Q: The target is 4-oxalocrotonate tautomerase from Atopomonas hussainii.

Target sequence: MPLYNLACRTPLSATQRQSVATLITQAHCHVTTALPHYVNVVFSDNWALPAGIEVSILGGVRIGGTRTHAVVEKLKRALVAATAQGCGLTPAAVAISTVGMPAQWIIEGGEVMPEPGAEPGANHPQAQHQAQ

Starting minibinder: MKKIQIRMKGPKDISLLDIFFKLKEAIKEIISLYKMPDLKGNALIIVVIPDSISKKEIKKDVKYIAKVLRSFGASDIKAQYGGELLDVD

Predicted complex (target, then binder):
């Protein structure tokens, strides 16, 4: 379950936050073929960032995933581009890094966590029921 | 889904699973709990609840969540929902 924490030098408007979250979700799902409602985007405001950086993305990824280095690098580029577009920034103003999330950092109630290297399919139920 | 964002200082080895079950004692509706570091190495915790839970109930729940987190050794707890800082005391 991806978690993208966007550290912002200055607060984004409500419209910018919605746009960025939508674009990040689309970028993630396009590169990884995941379903949109599994993507978590959160914002942290008033962050001291390196000179020239307006937004820094910290992406939490499951330890033991099977994504190749090439896919991960493609994903990082797509997420930077999505964030830049949603914020009206050049890509140079957006930084990205990832952190491995061990299983103990992920509690999805009632559902068995996927084995390392096994991603949930489109029809796999999650503890978050999306019931009609 | 509704998401409550918690930032805190706390022990590196805090048990997210134990926190989840403790929170479920009073907040049965909690669906998921996630932890990751922020850019300063403090903890970011995301509490996921159903859309049916009202903002009024969220404000009450956040105080309980903070109380539980403090009992596990967390400090400097800040809670946020929909961009709004919530009272944790």
């Amino acid at each position: 379950m991806p978690l993208y924490n966007l550290a912002c030098r200055t607060p984004l408007s409500a419209t910018q936050r919605q746009s960025v979250a939508t674009l990040i979700t689309q970028a993630h799902c396009h590169v990884t073929t995941a379903l949109p409602h599994y993507v978590n985007v959160v914002f942290s405001d008033n962050w001291a960032l390196p000179a020239g950086i307006e937004v820094s993305i910290l992406g939490g990824v499951r330890i033991g995933g099977t994504r190749t280095h090439a896919v991960v690098e493609k994903l990082k580029r797509a997420l930077v581009a999505a964030t830049a577009q949603g914020c009206g920034l050049t890509p140079a103003a957006v930084a990205i890094s990832t952190v491995g999330m061990p299983a103990q950092w992920i509690i999805e109630g009632g559902e068995v966590m996927p084995e390392p290297g096994a991603e949930p399919g489109a029809n796999h139920p999650q503890a978050q029921h999306q019931a009609q | 889904m509704k998401k409550i964002q918690i930032r805190m200082k706390g022990p590196k080895d805090i048990s997210l699973l134990d926190i989840f079950f403790k929170l479920k004692e009073a907040i049965k509706e909690i669906i998921s709990l996630y932890k990751m570091p922020d850019l300063k190495g403090n903890a970011l915790i995301i509490v996921v609840i159903p859309d049916s839970i009202s903002k009024k109930e969220i404000k009450k729940d956040v105080k309980y969540i903070a109380k539980v987190l403090r009992s596990f050794g967390a400090s400097d707890i800040k809670a946020q929902y929909g961009g709004e800082l919530l009272d944790v005391d």

A: All structures and effects here are computed predictions, not measurements.

Q: Binder Ser32 rests against target Glu108, and binder Leu33 both packs and pairs backbones with target Ile107. Judge the Ser32Asn/Leu33Met mutant: does binding drop?

A: No, predicted binding climbs, and this mutant becomes the reference. Met33 keeps the backbone pairing but loses the packing. Asn32 adds a hydrogen bond to target Gly109's backbone, and binder Gln80 gains one to target Phe43's. These bonds may explain the gain, though neither substitution is isolated.

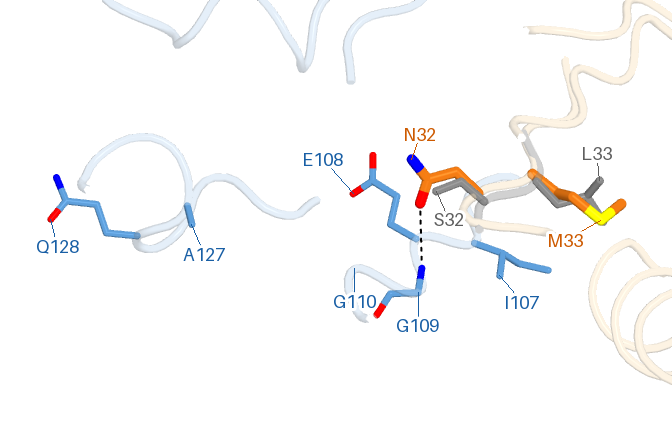
Ser32Asn and Leu33Met near target Ile107, Glu108 and Gly109, with old side chains gray, new ones orange and target residues blue. In every panel, a dashed line is a polar contact in that particular model; the description keeps to bonds found in a majority of the models.

Q: Binder Met36 contacts target Leu3, Leu58, Gly60 and Trp105. Binder Asp38 and Leu39 touch target Trp47, with Leu39 also reaching Ala7 and Leu58. Can Met36Leu/Asp38Asn/Leu39Ile be regarded as beneficial?

A: No, it is predicted to be strongly detrimental. Leu36 trades Gly60 and Trp105 for target Met101, Asn38 and Ile39 touch only Trp47, and binder Pro37 leaves target Val99. The altered branching probably fits this hydrophobic surface poorly.

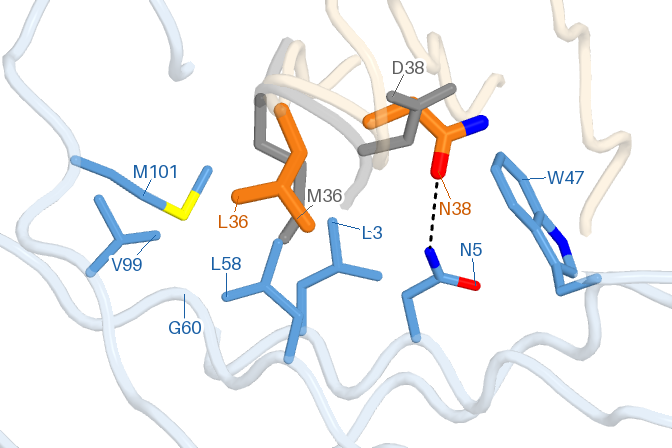
Met36Leu and Asp38Asn near target Leu3, Trp47, Leu58 and Met101.

Q: Binder Tyr34 lies against target Met1, Asn40, Met101, Ile106 and Glu108, hydrogen bonding to the last. Is Tyr34Leu, with Asp38Leu and Leu39Val at target Trp47, expected to enhance or reduce affinity?

A: It is expected to reduce it sharply. The mutant cannot be placed reliably on the target, so its contacts are unknown. Losing tyrosine's broad ring and hydroxyl is a plausible cause, but the other substitutions may contribute.

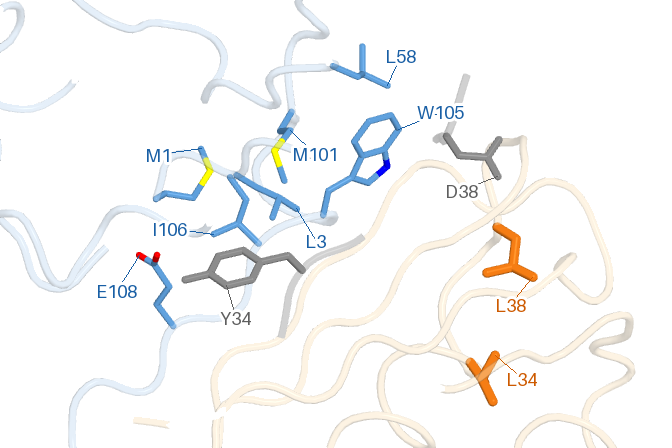
Tyr34Leu and Asp38Leu, laid onto the earlier design's pose, near target Met1, Met101, Ile106 and Glu108.

Q: Binder Leu16, in the first helix, contacts target Trp105 and Ile107. Judge Leu16Gln with Tyr34Arg, which replaces the tyrosine at target Glu108: does binding drop?

A: Yes, predicted binding drops steeply, again with no dependable pose. Arginine could in principle pair with Glu108, but both substitutions put polar groups against largely hydrophobic surfaces, which is probably costly.

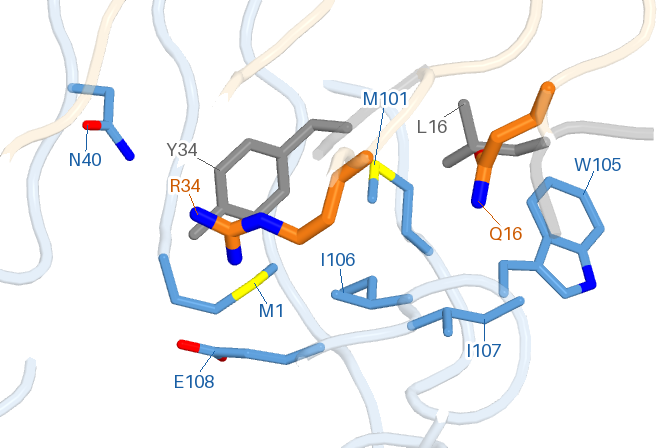
Tyr34Arg and Leu16Gln near target Trp105, Ile107 and Glu108.

Q: Binder Phe20 touches target Ile107, binder Ile46 meets target Leu3 and Val42, and binder Gly82 only grazes target Arg17. Can Phe20Tyr/Ile46Val/Gly82Asp be regarded as beneficial?

A: Yes, it is predicted to be beneficial, and it becomes the reference. Tyr20 and Val46 keep the same partners, while Asp82 forms a salt bridge and a backbone hydrogen bond with Arg17. That charge pairing may help, although credit cannot be divided among the substitutions.

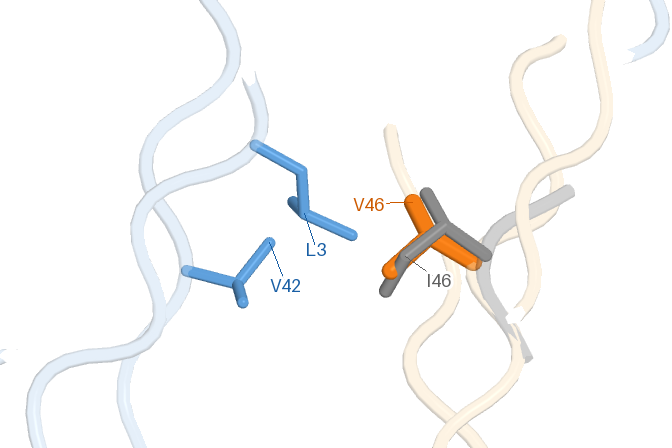
Ile46Val beside target Leu3 and Val42.

Q: Binder loop residues Leu39 and Lys40 touch target Trp47, and Leu39 also meets target Leu58. Is Leu39Pro/Lys40Asn expected to enhance or reduce affinity?

A: It is expected to reduce it. Both keep Trp47, but Pro39 swaps Leu58 for target Ala7. Despite new contacts elsewhere, binder Pro37 and Val46 lose target Val99 and Val42, respectively. Proline's constrained backbone may reshape the loop and shift its neighbours.

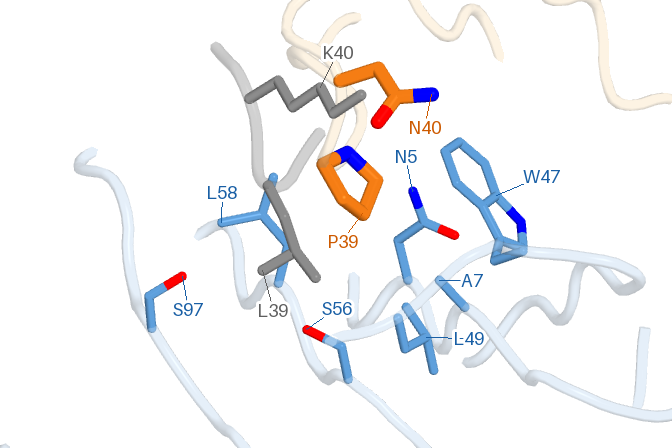
Leu39Pro and Lys40Asn near target Ala7, Trp47 and Leu58.

Q: Binder Arg7 lies against target Trp47, while binder Leu85 makes no lasting target contact. Judge Arg7Phe/Leu85Glu: does binding drop?

A: Yes, it is predicted to drop. Phe7 meets target Ser44 instead of Trp47, binder Gln5 loses its hydrogen bond to Ser44, and Glu85 finds no partner. A rigid ring may suit this spot less than flexible, charged arginine.

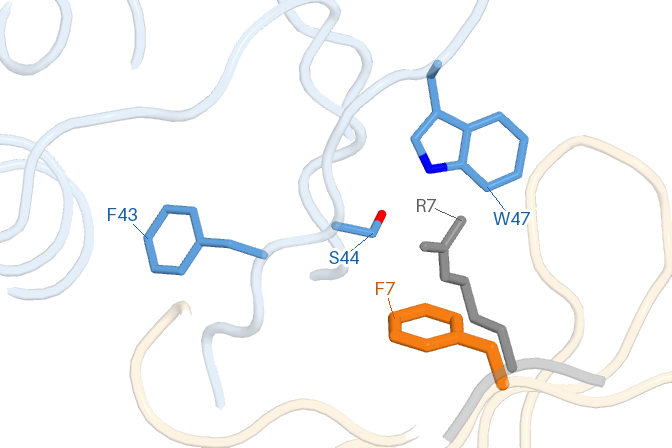
Arg7Phe near target Phe43, Ser44 and Trp47.

Q: Binder Gln80 hydrogen bonds to target Phe43's backbone. Can Gln80Glu, with Arg7Phe beside target Trp47, be regarded as beneficial?

A: No, it is predicted to be detrimental. Phe7 again moves to target Ser44, which loses its bond to binder Gln5. Glu80 gives up Phe43 and sits near the like-charged target Asp45, while binder Asp82 loses target Arg17. Either substitution could be responsible.

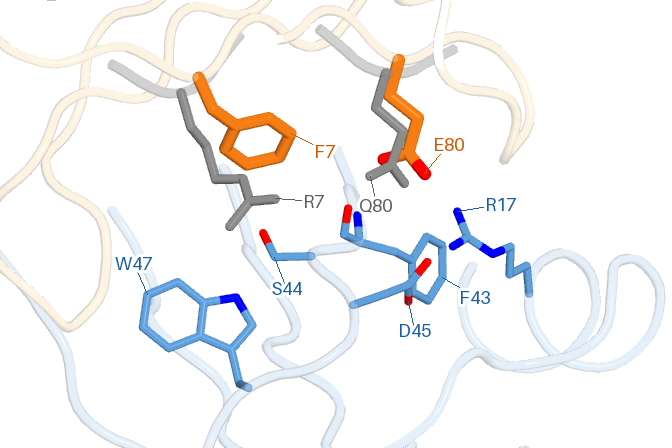
Gln80Glu and Arg7Phe near target Arg17, Ser44, Asp45 and Trp47.

Q: Is Leu39Pro, at target Trp47 and Leu58, expected to enhance or reduce affinity when paired with Leu85Glu, away from the interface?

A: It is expected to reduce it. Pro39 keeps both partners, yet binder Gln5, Pro37 and Gln80 lose their links to target Ser44, Val99 and Phe43, respectively. This suggests an indirect effect on the binder's shape.

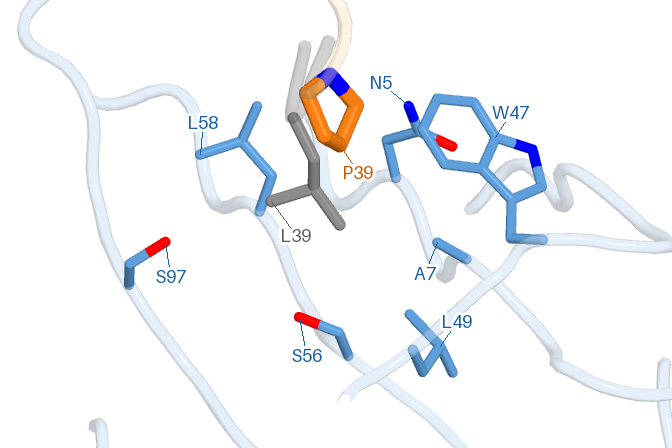
Leu39Pro near target Trp47 and Leu58.

Q: Binder Ile49 has no stable target contact. Judge Ile49Val with Gln80Glu, at target Phe43's backbone: does binding drop?

A: Yes, predicted binding drops. Val49 stays off the target. Glu80 forms a salt bridge with target Arg17, but binder Asp82 loses its own, and target Asp45 is close by. One bridge seems merely to replace another, and Val49 could also alter the binder's internal packing.

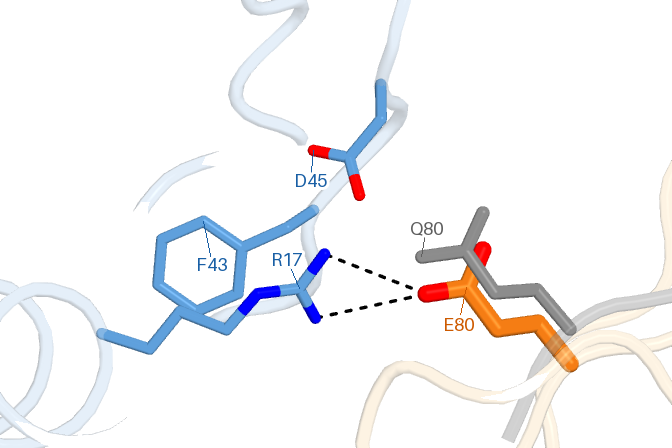
Gln80Glu near target Arg17, Phe43 and Asp45.

Q: Binder Tyr20 touches target Ile107, and binder Leu44 touches target Asn5. Can Tyr20Phe/Leu44Met be regarded as beneficial?

A: No, it is predicted to be inconsequential, so the reference stays. Phe20 keeps Ile107, and Met44 additionally reaches target Leu3 and Val42, but binder Gln5 loses its bond to target Phe43. Gains and losses may cancel, and the hydroxyl at position 20 looks dispensable.

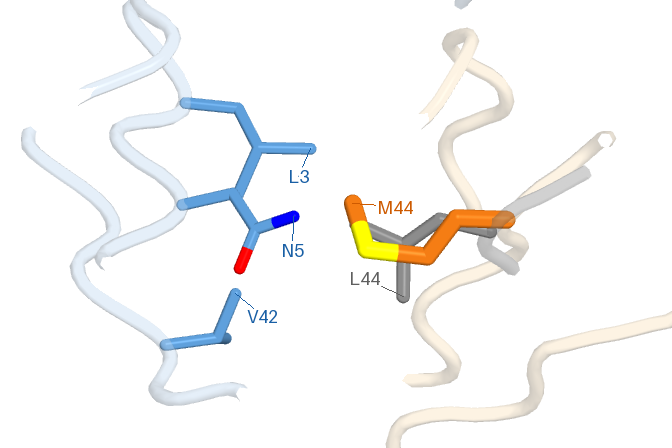
Leu44Met near target Leu3, Asn5 and Val42.

Q: Binder Arg7 and Lys40 both touch target Trp47, and binder Gln80 bonds to target Phe43. Is Arg7Phe/Lys40Asn/Gln80Glu expected to enhance or reduce affinity?

A: It is expected to reduce it. Asn40 keeps Trp47, Phe7 shifts to target Ser44, and Glu80 sits near target Asp45, with binder Asp82 parted from target Arg17. This resembles Arg7Phe/Gln80Glu, so Lys40Asn seems to matter little.

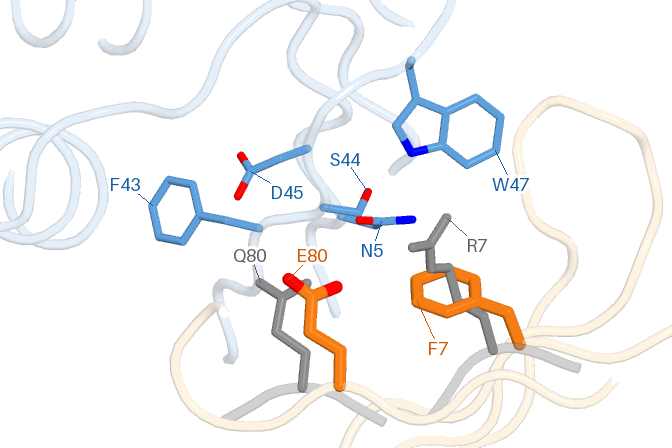
Gln80Glu and Arg7Phe near target Ser44, Asp45 and Trp47.

Q: Judge Arg7Phe/Leu39Pro/Gln80Glu, which changes residues touching target Trp47, Leu58 and Phe43: does binding drop?

A: Yes, predicted binding falls a long way. Phe7 touches target Ser44 and Trp47, Pro39 loses Leu58, and Glu80 again neighbours target Asp45. The drop exceeds that of Arg7Phe/Gln80Glu, which points to an added cost from proline.

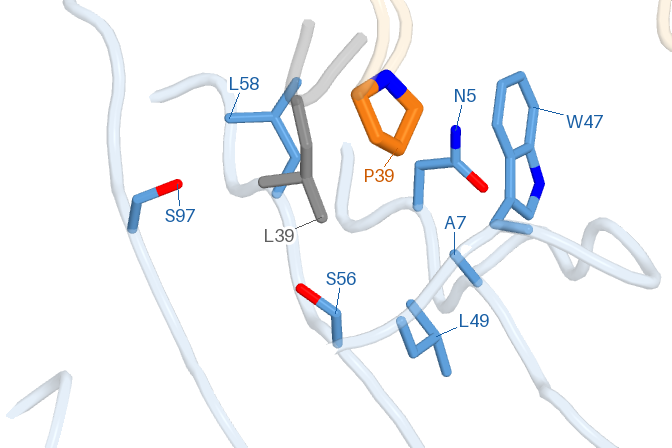
Leu39Pro near target Ala7, Trp47 and Leu58.

Q: Binder Ala43 has no persistent target contact. Can Ala43Thr be regarded as beneficial alongside Lys40Asn at target Trp47 and Gln80Glu at target Phe43?

A: No, the predicted effect is inconsequential. Asn40 keeps Trp47, and Thr43 gains no partner. Glu80 still lies near target Asp45, and binder Gln5 and Asp82 lose their bonds to target Ser44 and Arg17. The contacts don't explain why this is tolerated, but it suggests those bonds are not essential.

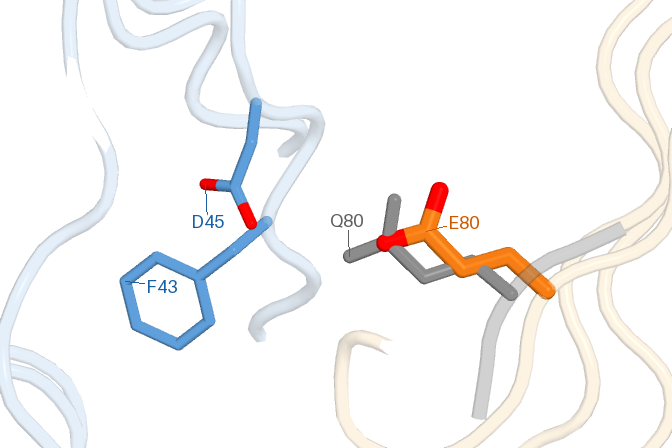
Gln80Glu near target Phe43 and Asp45.

Q: Binder Ile31 pairs backbones with target Gly109. Is Ile31Pro, with Arg7Phe and Leu39Pro around target Trp47, expected to enhance or reduce affinity?

A: It is expected to reduce it. Pro31 keeps the backbone bond, presumably through its carbonyl. Phe7 touches target Ser44 and Trp47, while Pro39 exchanges target Leu58 for Ala7. Arg7Phe and Leu39Pro both recur in weaker predictions, making them the likelier causes.

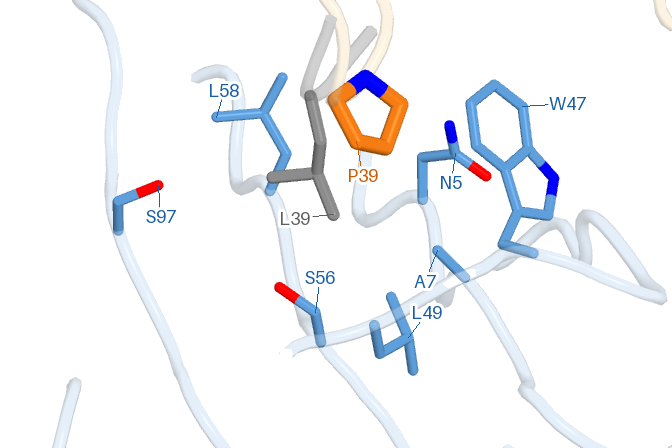
Leu39Pro beside target Ala7, Trp47 and Leu58.

Q: Binder Lys35 packs and pairs backbones with target Trp105. Judge Lys35Arg with Tyr20Trp at target Ile107 and Leu39Phe at target Trp47 and Leu58: does binding drop?

A: No, predicted binding holds steady. Trp20 and Arg35 keep their partners, and Phe39 spreads onto target Asn5, Leu6, Ala7, Ser56 and Ile57. Binder Arg7 gains a bond to target Ser44, while binder Gln5 and Gln80 each lose one. There seems to be room for larger side chains, without a net gain.

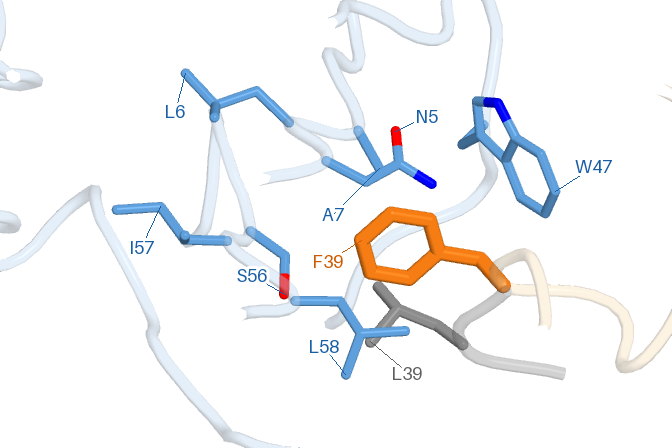
Leu39Phe near target Asn5, Ala7, Trp47, Ser56 and Leu58.

Q: Which design is best overall?

A: The reference carrying Phe20Tyr, Ser32Asn, Leu33Met, Ile46Val and Gly82Asp. It is predicted to bind far better than the start, with a confidently modelled interface.

Final sequence: MKKIQIRMKGPKDISLLDIYFKLKEAIKEIINMYKMPDLKGNALIVVVIPDSISKKEIKKDVKYIAKVLRSFGASDIKAQYDGELLDVD

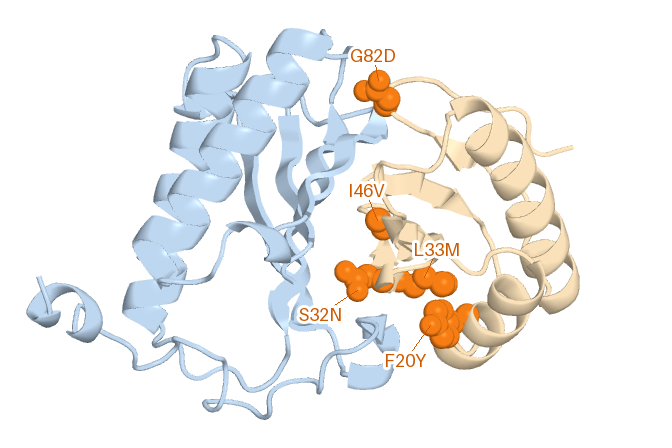
The final complex, with the target pale blue, the binder pale orange and side chains that differ from the start as orange spheres.

Q: What does this target want from a binder?

A: The predictions favor a strand that pairs, through binder positions 31, 33 and 35, with target Gly109, Ile107 and Trp105. Along it, they favor a hydrogen-bonding Asn32, Tyr34 against target Ile106 and Glu108, and Met36 on target Leu3 and Leu58. Binder Leu16 and an aromatic residue at 20 cover target Ile107, while Val46 meets target Leu3 and Val42. Near target Trp47, Arg7 and either leucine or phenylalanine at 39 fit best. Gln80 and Asp82 complement target Phe43's backbone and Arg17, though those bonds can be lost without a predicted penalty.

Since substitutions always come in groups, the cautions are inferences. The predictions disfavor replacing Tyr34, making position 16 polar, and putting phenylalanine at 7, leucine at 36, or proline, isoleucine or valine at 39. Glutamate at 80, near target Asp45, appears only in mutants predicted to be neutral or weaker.